Minibinder designs against a putative transcriptional regulator

The target is a putative transcriptional regulator from Pseudomonadota, possibly a single domain of it.

Target sequence: MVNQLCRRTLTSAAEAEADALRDALLQLLPAALAPDDAPEANPEALPGDSLLEYARQLIDESLGQASLDPDALARRMKISVRRLYRLFEAENDSVCRYIQHRRLQRCAQDLSNPALKSHSITTIAFKWGFVDSAHFSRPFKKHYALAPREYRQRALA

Starting minibinder: PPSFSSSFLLFLFALRHLFRYYHARGQPHEMFSELFNLIKNPAERELLEIGMRALQEEADDPDADADDDEALARRVARALARRRR

The predicted pose of the binder on its target:
């Protein structure tokens, strides 16, 4: 017993994660060959760090959808909302803050793009899922220290 | 446009992350050997083999987007289709 406990406690966190990924991969493999109509695999089979990366990728795919919120994301991932919050808490983040931050980044990229010079600030905000200009402009200025119009003027100068 | 099942995409996502672990340690052969010896189904072995090759090619390509699951899925699906001919 002691020797087994010592070996277990000397296993690195990265090695333990790799072991969990191997087990998950073996569970997913038969389902990966199944027809498209087969029941979806359980994402909770993924270890927590990998599940967080999956959540981030799904968020990035959905940024332009105003309906993106933690409940919708948890349903799409087929995990509990509680589990979803815990994934982001482990990184000292929140799912809501991550979504807003990513949306602001996409807006800033568009504001800095000369090809989109003719698009209104409001059009760019709606493109990335903000529901009105007030819910976009205030957090944008807080994050970038410039109002969106001023940010664009500086970026395109 | 082609869509892939959730299970196929999750499998490739898990495979990529496990590959990164072994590749960072210079041990991709150990990963392949362990998995291949545990899997007896020929179709599953083929998928593993093709997936591992695609991930090695992705790692060798400095322009590849390692977070683009659909690009990986397209490469693997194309390779599977070639083998059935």
């Amino acid at each position: 017993m002691v020797n087994q406990l010592c070996r277990r406690t000397l296993t690195s966190a990265a090695e333990a994660e790799a072991d969990a990924l191997r087990d998950a991969l073996l569970q997913l493999l038969p389902a990966a060959l199944a027809p498209d109509d087969a029941p979806e695999a359980n994402p909770e089979a993924l270890p927590g760090d990998s599940l967080l990366e999956y959540a981030r990728q799904l968020i990035d795919e959905s940024l332009g959808q105003a309906s993106l919120d933690p409940d919708a994301l948890a349903r799409r991932m087929k995990i509990s909302v509680r589990r979803l919050y815990r994934l982001f808490e482990a990184e000292n983040d929140s799912v809501c803050r991550y979504i807003q931050h990513r949306r602001l980044q996409r807006c800033a990229q568009d504001l800095s793009n000369p090809a989109l010079k003719s698009h209104s600030i409001t059009t760019i905000a709606f493109k990335w899922g903000f529901v009105d200009s007030a819910h976009f402009s205030r957090p944008f200025k807080k994050h970038y220290a410039l109002a969106p119009r001023e940010y664009r003027q500086r970026a395109l100068a | 446009p082609p869509s892939f099942s959730s299970s196929f995409l999750l499998f490739l996502f898990a495979l990529r992350h496990l590959f990164r672990y072994y590749h960072a340690r210079g041990q991709p052969h150990e990963m392949f050997s362990e998995l291949f010896n545990l899997i007896k189904n020929p179709a599953e072995r083929e998928l593993l083999e093709i997936g591992m090759r695609a991930l090695q090619e992705e790692a060798d390509d400095p322009d590849a987007d390692a977070d683009d699951d659909e690009a990986l899925a397209r490469r693997v699906a194309r390779a599977l289709a070639r083998r059935r001919r």

Everything said here about binding, structures and outcomes alike, comes from computed predictions and not from measurement.

Design 1 makes the binder mutations S5L and F11Q, and it scores below the starting sequence, which remains the working design. S5, in a loop, only grazes target D36, while F11 in helix 1 rests against target L25, L29 and A32. The variant has no reliable predicted placement on the target. A polar glutamine probably suits that greasy patch poorly, although the two mutations are not tested separately.

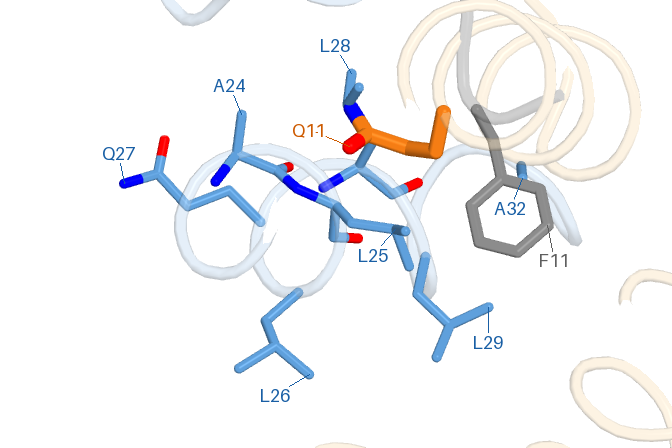
F11Q overlaid on the earlier pose near target L25, L28, L29 and A32, with the old side chain gray, the new one orange and target residues blue. Only one of the repeated predictions is pictured each time, with dashes for its possible hydrogen bonds; a bond that most other predictions lack is treated as absent in the text.

Design 2 carries D69L, in helix 4, and comes out level with the working design. The aspartate just brushes target Q57, whereas L69 makes a hydrogen bond to target E61 through the backbone. Binder L35 also reaches target L26, but binder E70 now lies near the like-charged E61, so gains and costs may cancel. The mutation is not kept.

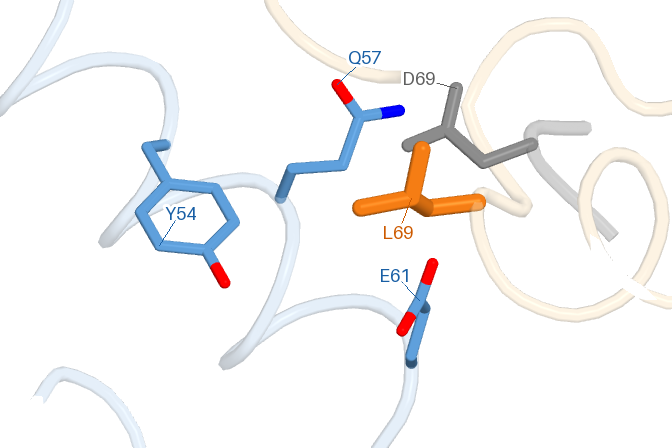
D69L with target Y54, Q57 and E61.

With E34T in helix 2, design 3 scores about the same as the working design. E34 forms a salt bridge with target R22, and the shorter, neutral threonine has no lasting contact with the target. The bridge therefore appears to contribute little. E34 stays.

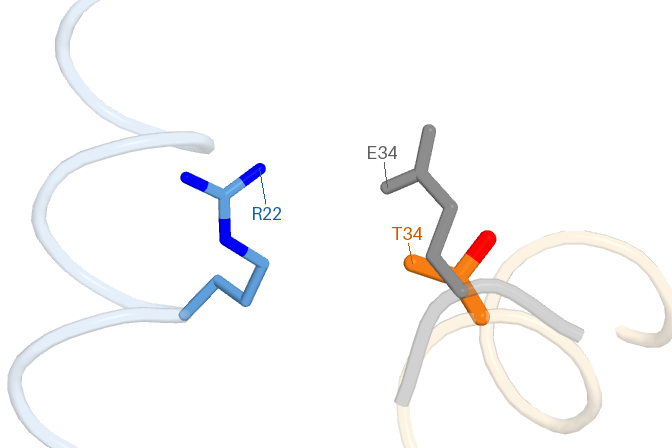
E34T with target R22.

Design 4 combines S5V with I39A and is inferior by the score, so both are dropped. Binder S5 is peripheral, but I39, in the loop after helix 2, lies against target L26 and L29. The prediction no longer settles on a convincing complex. Alanine may be too small to cover those leucines, though S5V could share the blame.

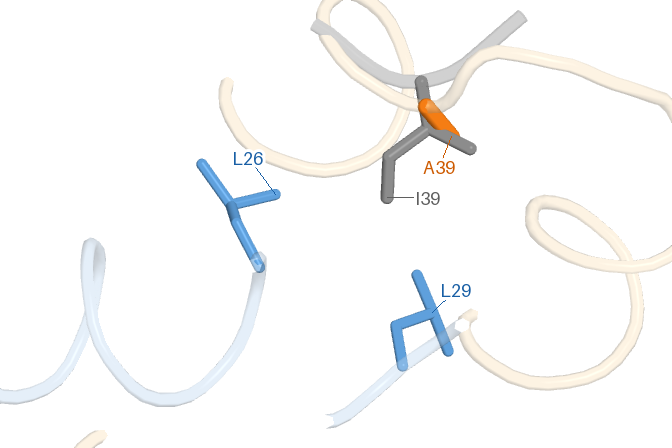
I39A overlaid on the earlier pose, with target L26 and L29.

F13S and E44F together put design 5 behind in the prediction, and neither is kept. F13 in helix 1 covers target S50, E53 and Y54, and E44 in helix 3 lies along target L29, P30 and L33. How the variant would dock is uncertain. Serine gives up a broad aromatic surface, and phenylalanine may crowd a place that a flexible glutamate fits, so either could be responsible.

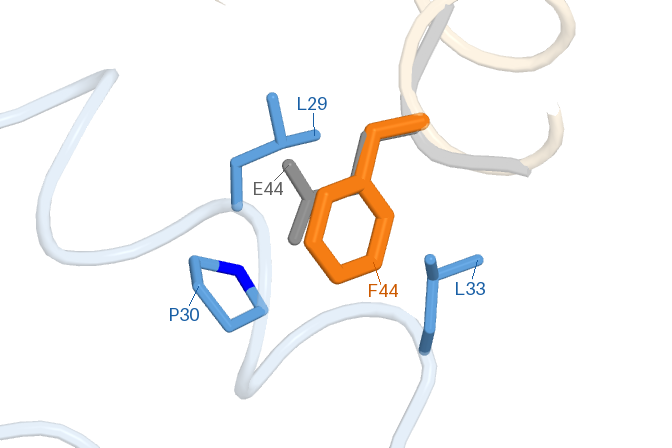
E44F overlaid on the earlier pose, with target L29, P30 and L33.

Design 6 has the single mutation L18D and scores below the working design. Binder L18, in helix 1, nestles among target A18, L21 and R22, and with aspartate there the model finds no dependable binding arrangement. Despite the nearby arginine, the site seems to need nonpolar surface, probably because burying a carboxylate costs more than a charge pair could repay. L18 stays.

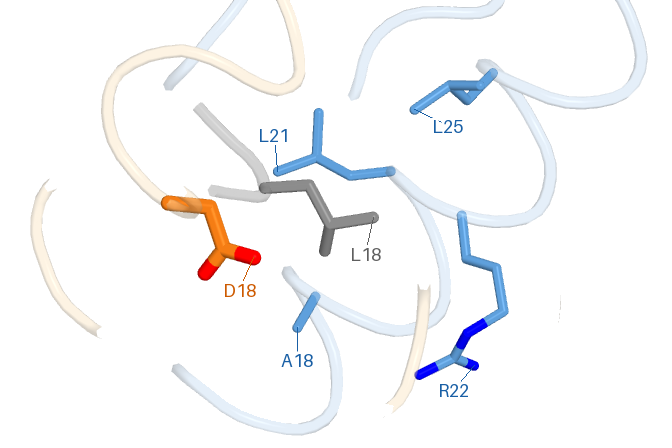
L18D overlaid on the earlier pose, with target A18, L21, R22 and L25.

Design 7, carrying L10H alone, comes out behind in the prediction and is discarded. L10 in helix 1 fits between target L28, P43 and Y54, whereas the histidine variant cannot be placed with confidence. A flat, polar ring is likely a poor substitute for leucine in this largely hydrophobic pocket.

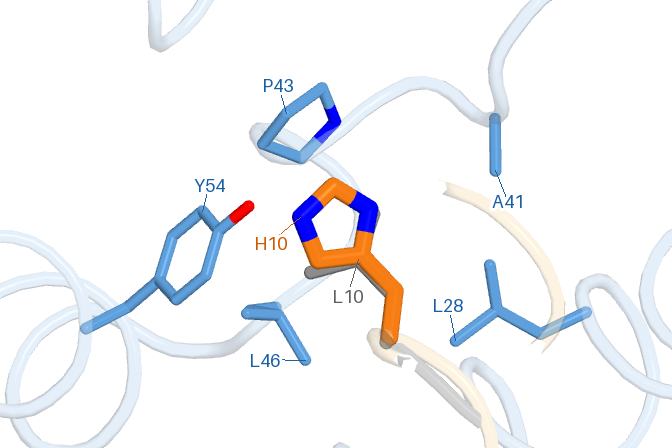
L10H overlaid on the earlier pose, with target L28, A41, P43, L46 and Y54.

Design 8 pairs F13H with E34L and is inferior by the score, leaving the working design unchanged. The mutations replace the phenyl ring against target S50, E53 and Y54 and remove the salt bridge to target R22, and no trustworthy complex emerges. Since design 3 tolerates losing that bridge, suspicion falls on the smaller, more polar ring at position 13. A separate cost from L34 cannot be excluded.

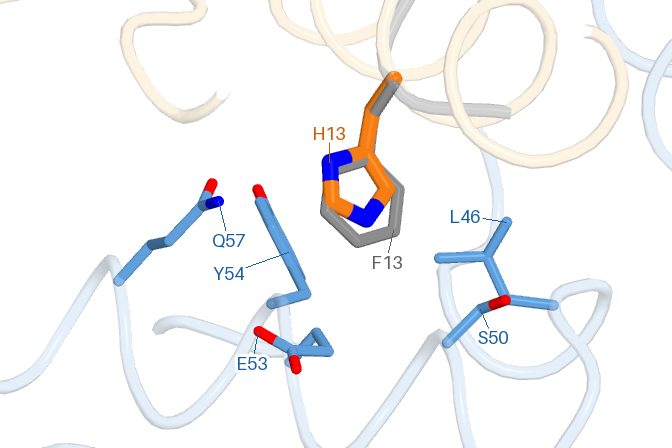
F13H overlaid on the earlier pose, with target L46, S50, E53, Y54 and Q57.

The mutations in design 9 are L18V and L35Y, and it scores below the working design. Binder L18 and L35, from helices 1 and 2, both touch target R22, and the variant's position on the target is poorly defined. Valine is shorter and less comfortable in a helix, while tyrosine adds bulk beside the same arginine. Either might disturb the fit, and both are dropped.

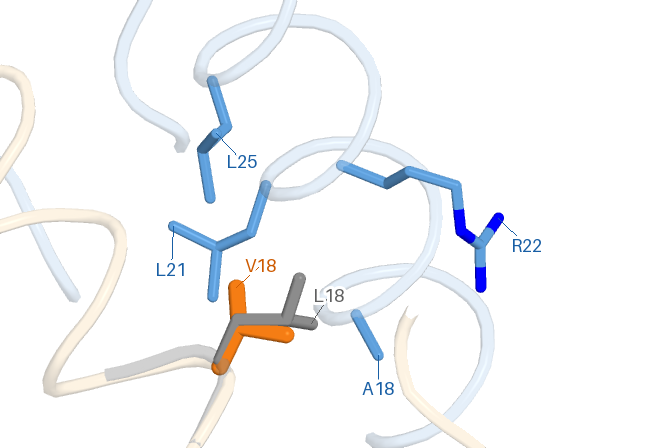
L18V overlaid on the earlier pose, with target A18, L21, R22 and L25.

Design 10 introduces L18Y and is on a par with the working design by the score. Tyrosine keeps the leucine's contacts with target A18, L21 and R22 and extends to target L25. Binder L10 picks up target L46, while binder L35 loses R22. The site evidently has room for a large, mostly nonpolar side chain, but with no net gain L18 is retained.

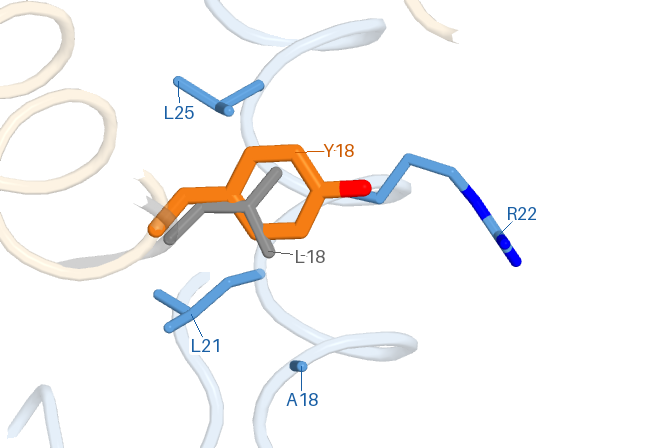
L18Y with target A18, L21, R22 and L25.

With R25P and I39M, design 11 comes out behind in the prediction and is set aside. Binder R25 in helix 1 only skims target A14, and binder I39 covers target L26 and L29. The variant yields no well-defined complex. Proline could distort the helix, and methionine lacks the branched shape of isoleucine, but their effects cannot be separated here.

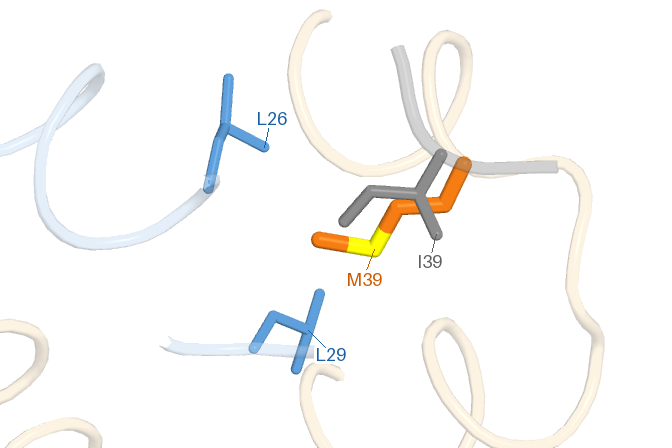
I39M overlaid on the earlier pose, with target L26 and L29.

Design 12 makes H17E and Y21I, both in helix 1, and scores above the working design, which it replaces. Binder E17 touches target L21, as the histidine does. Position 21 shifts from target A14, E15 and A18 to target E17 and A18. Elsewhere, binder R25 gains a salt bridge with target E15 and binder S7 a backbone hydrogen bond with target E40, although binder D69 moves near the like-charged target E61. The helix may seat better, but the credit belongs to the pair of mutations.

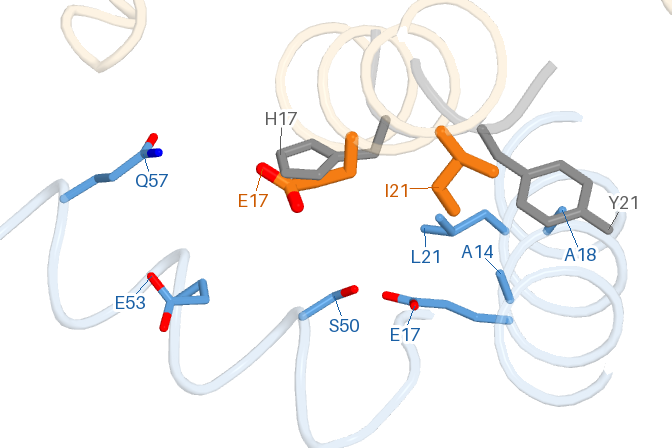
Y21I and H17E with target A14, E17, A18, L21, S50, E53 and Q57.

Design 13 adds L9R in helix 1, is superior by the score, and becomes the working design. The leucine has only a glancing contact with target Y54, and the arginine holds no steady contact in this model. Binder L10 gains target A41, and binder D69 now touches and hydrogen bonds to target Q57. Meanwhile, the binder's S7 bonds to target E40 and its R25 bridge to target E15 disappear. These contacts do not clearly explain the gain, though a positive charge may suit this acidic part of the target.

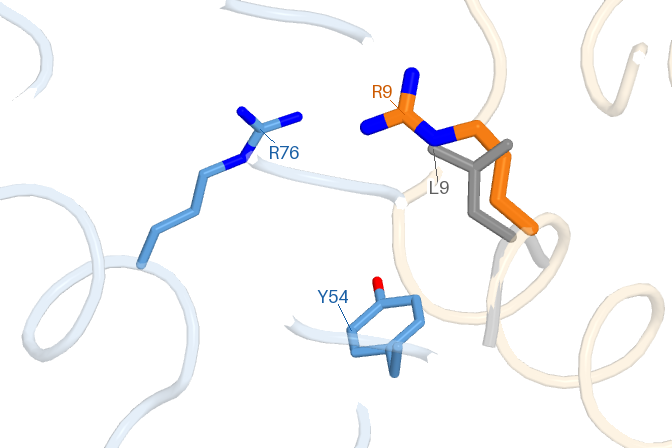
L9R with target Y54 and R76.

Design 14 combines the reversion I21Y with L38K and ties with the working design in the prediction. Tyrosine returns to target A14, E15 and A18. Lysine in helix 2 keeps the leucine's contact with target L26, presumably through its hydrocarbon stem. Binder L35 also reaches L26, and binder E70 is no longer close to target E61. Both positions look tolerant, unless the mutations offset each other, and neither is adopted.

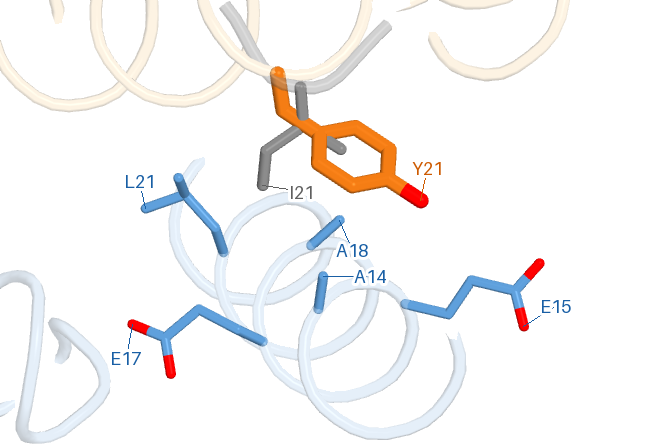
I21Y with target A14, E15, E17, A18 and L21.

Design 15 applies D69L to the current sequence and comes out ahead in the prediction, becoming the working design. Here the aspartate hydrogen bonds to target Q57 but sits close to the negative target E61. Leucine still rests against Q57 and removes that charge. In addition, binder R16 hydrogen bonds to Q57, binder R25 regains its bridge to target E15, and binder L35 meets target L25. Relief of repulsion could explain the contrast with design 2, since D69 has no such close approach to E61 in the starting complex.

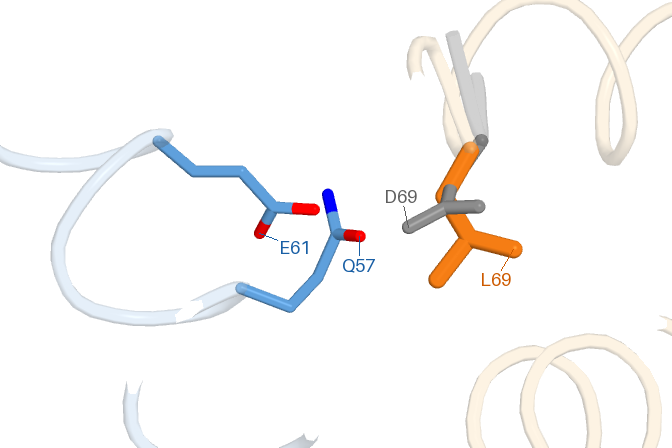
D69L with target Q57 and E61.

D63A and D67N, both in the loop before helix 4, make design 16 superior by the score, and it is the new working design. Position 63 has no persistent target contact before or after, and position 67 keeps its backbone hydrogen bond to target Q57. The contacts thus offer no explanation. Removing negative charge may ease longer-range repulsion from target E53 and E61, but neither mutation is isolated.

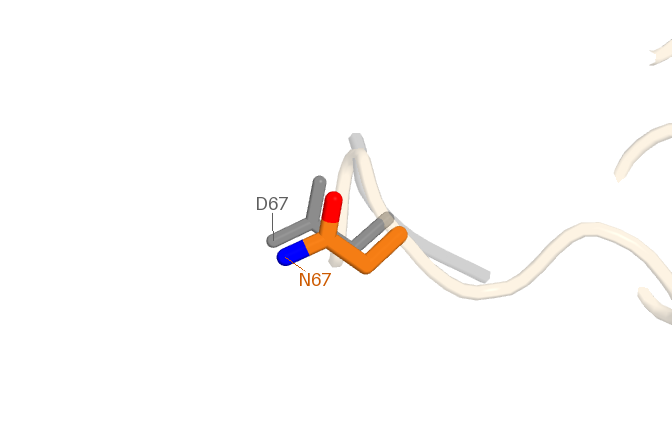
D67N, with no target residue near enough to be drawn.

Design 17 carries L38A and I39V and scores level with the working design. Binder A38 still touches target L26, while V39 keeps target L29 and lets go of L26. Binder L48 gains L29, and binder L35 loses target R22. The neighboring leucine may make up for some of the trimmed surface, and valine preserves the branching that alanine and methionine lack. Neither mutation is carried forward.

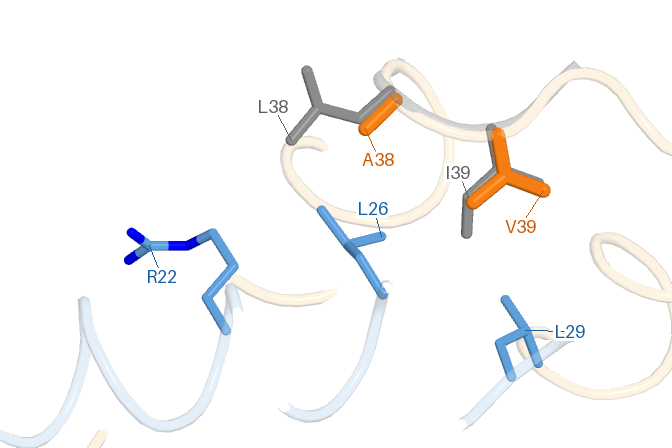
I39V and L38A with target R22, L26 and L29.

The best overall is design 16, which carries L9R, H17E, Y21I, D63A, D67N and D69L. It scores far above the start, and its interface is predicted with confidence. In this model, binder R9 also forms a salt bridge with target E61.

Final sequence: PPSFSSSFRLFLFALRELFRIYHARGQPHEMFSELFNLIKNPAERELLEIGMRALQEEADDPAADANDLEALARRVARALARRRR

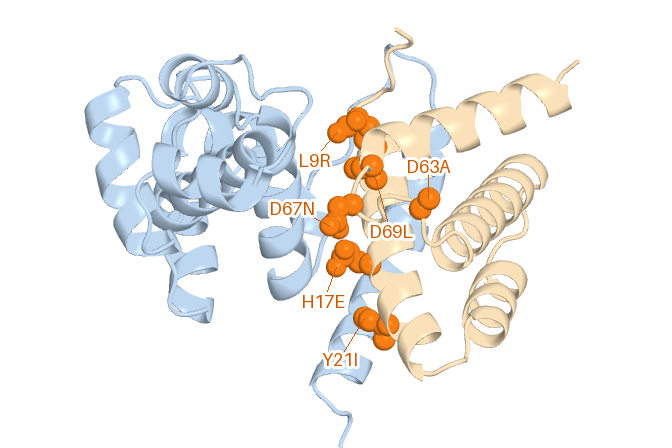
The whole final complex, with the target pale blue, the binder pale orange and side chains that differ from the start as orange spheres.

Against this target, the predictions favor a hydrophobic face on binder helix 1. L10 fills the pocket around target L28, P43, L46 and Y54, and position 18 takes leucine or tyrosine against target A18, L21, R22 and L25. Polar replacements at these positions, L10H and L18D, each score lower on their own. Phenylalanines also appear preferred at binder position 11, over target L25, L29 and A32, and at position 13, beside target E53 and Y54, although that evidence comes from paired mutations.

Binder I39, E44 and L47 cover the target's surface from L26 to L33, and a branched nonpolar residue, isoleucine or valine, looks safest at position 39. Binder positions 21, 34 and 38 seem more forgiving, and the salt bridge to target R22 appears optional. E17 and I21 are favored as a pair. Toward target Q57 and E61, the predictions favor a less negative binder, with arginine at 9, neutral residues at 63 and 67, and leucine at 69 in this background. They argue against polar groups in the hydrophobic contact face and against acidic side chains close to target E61.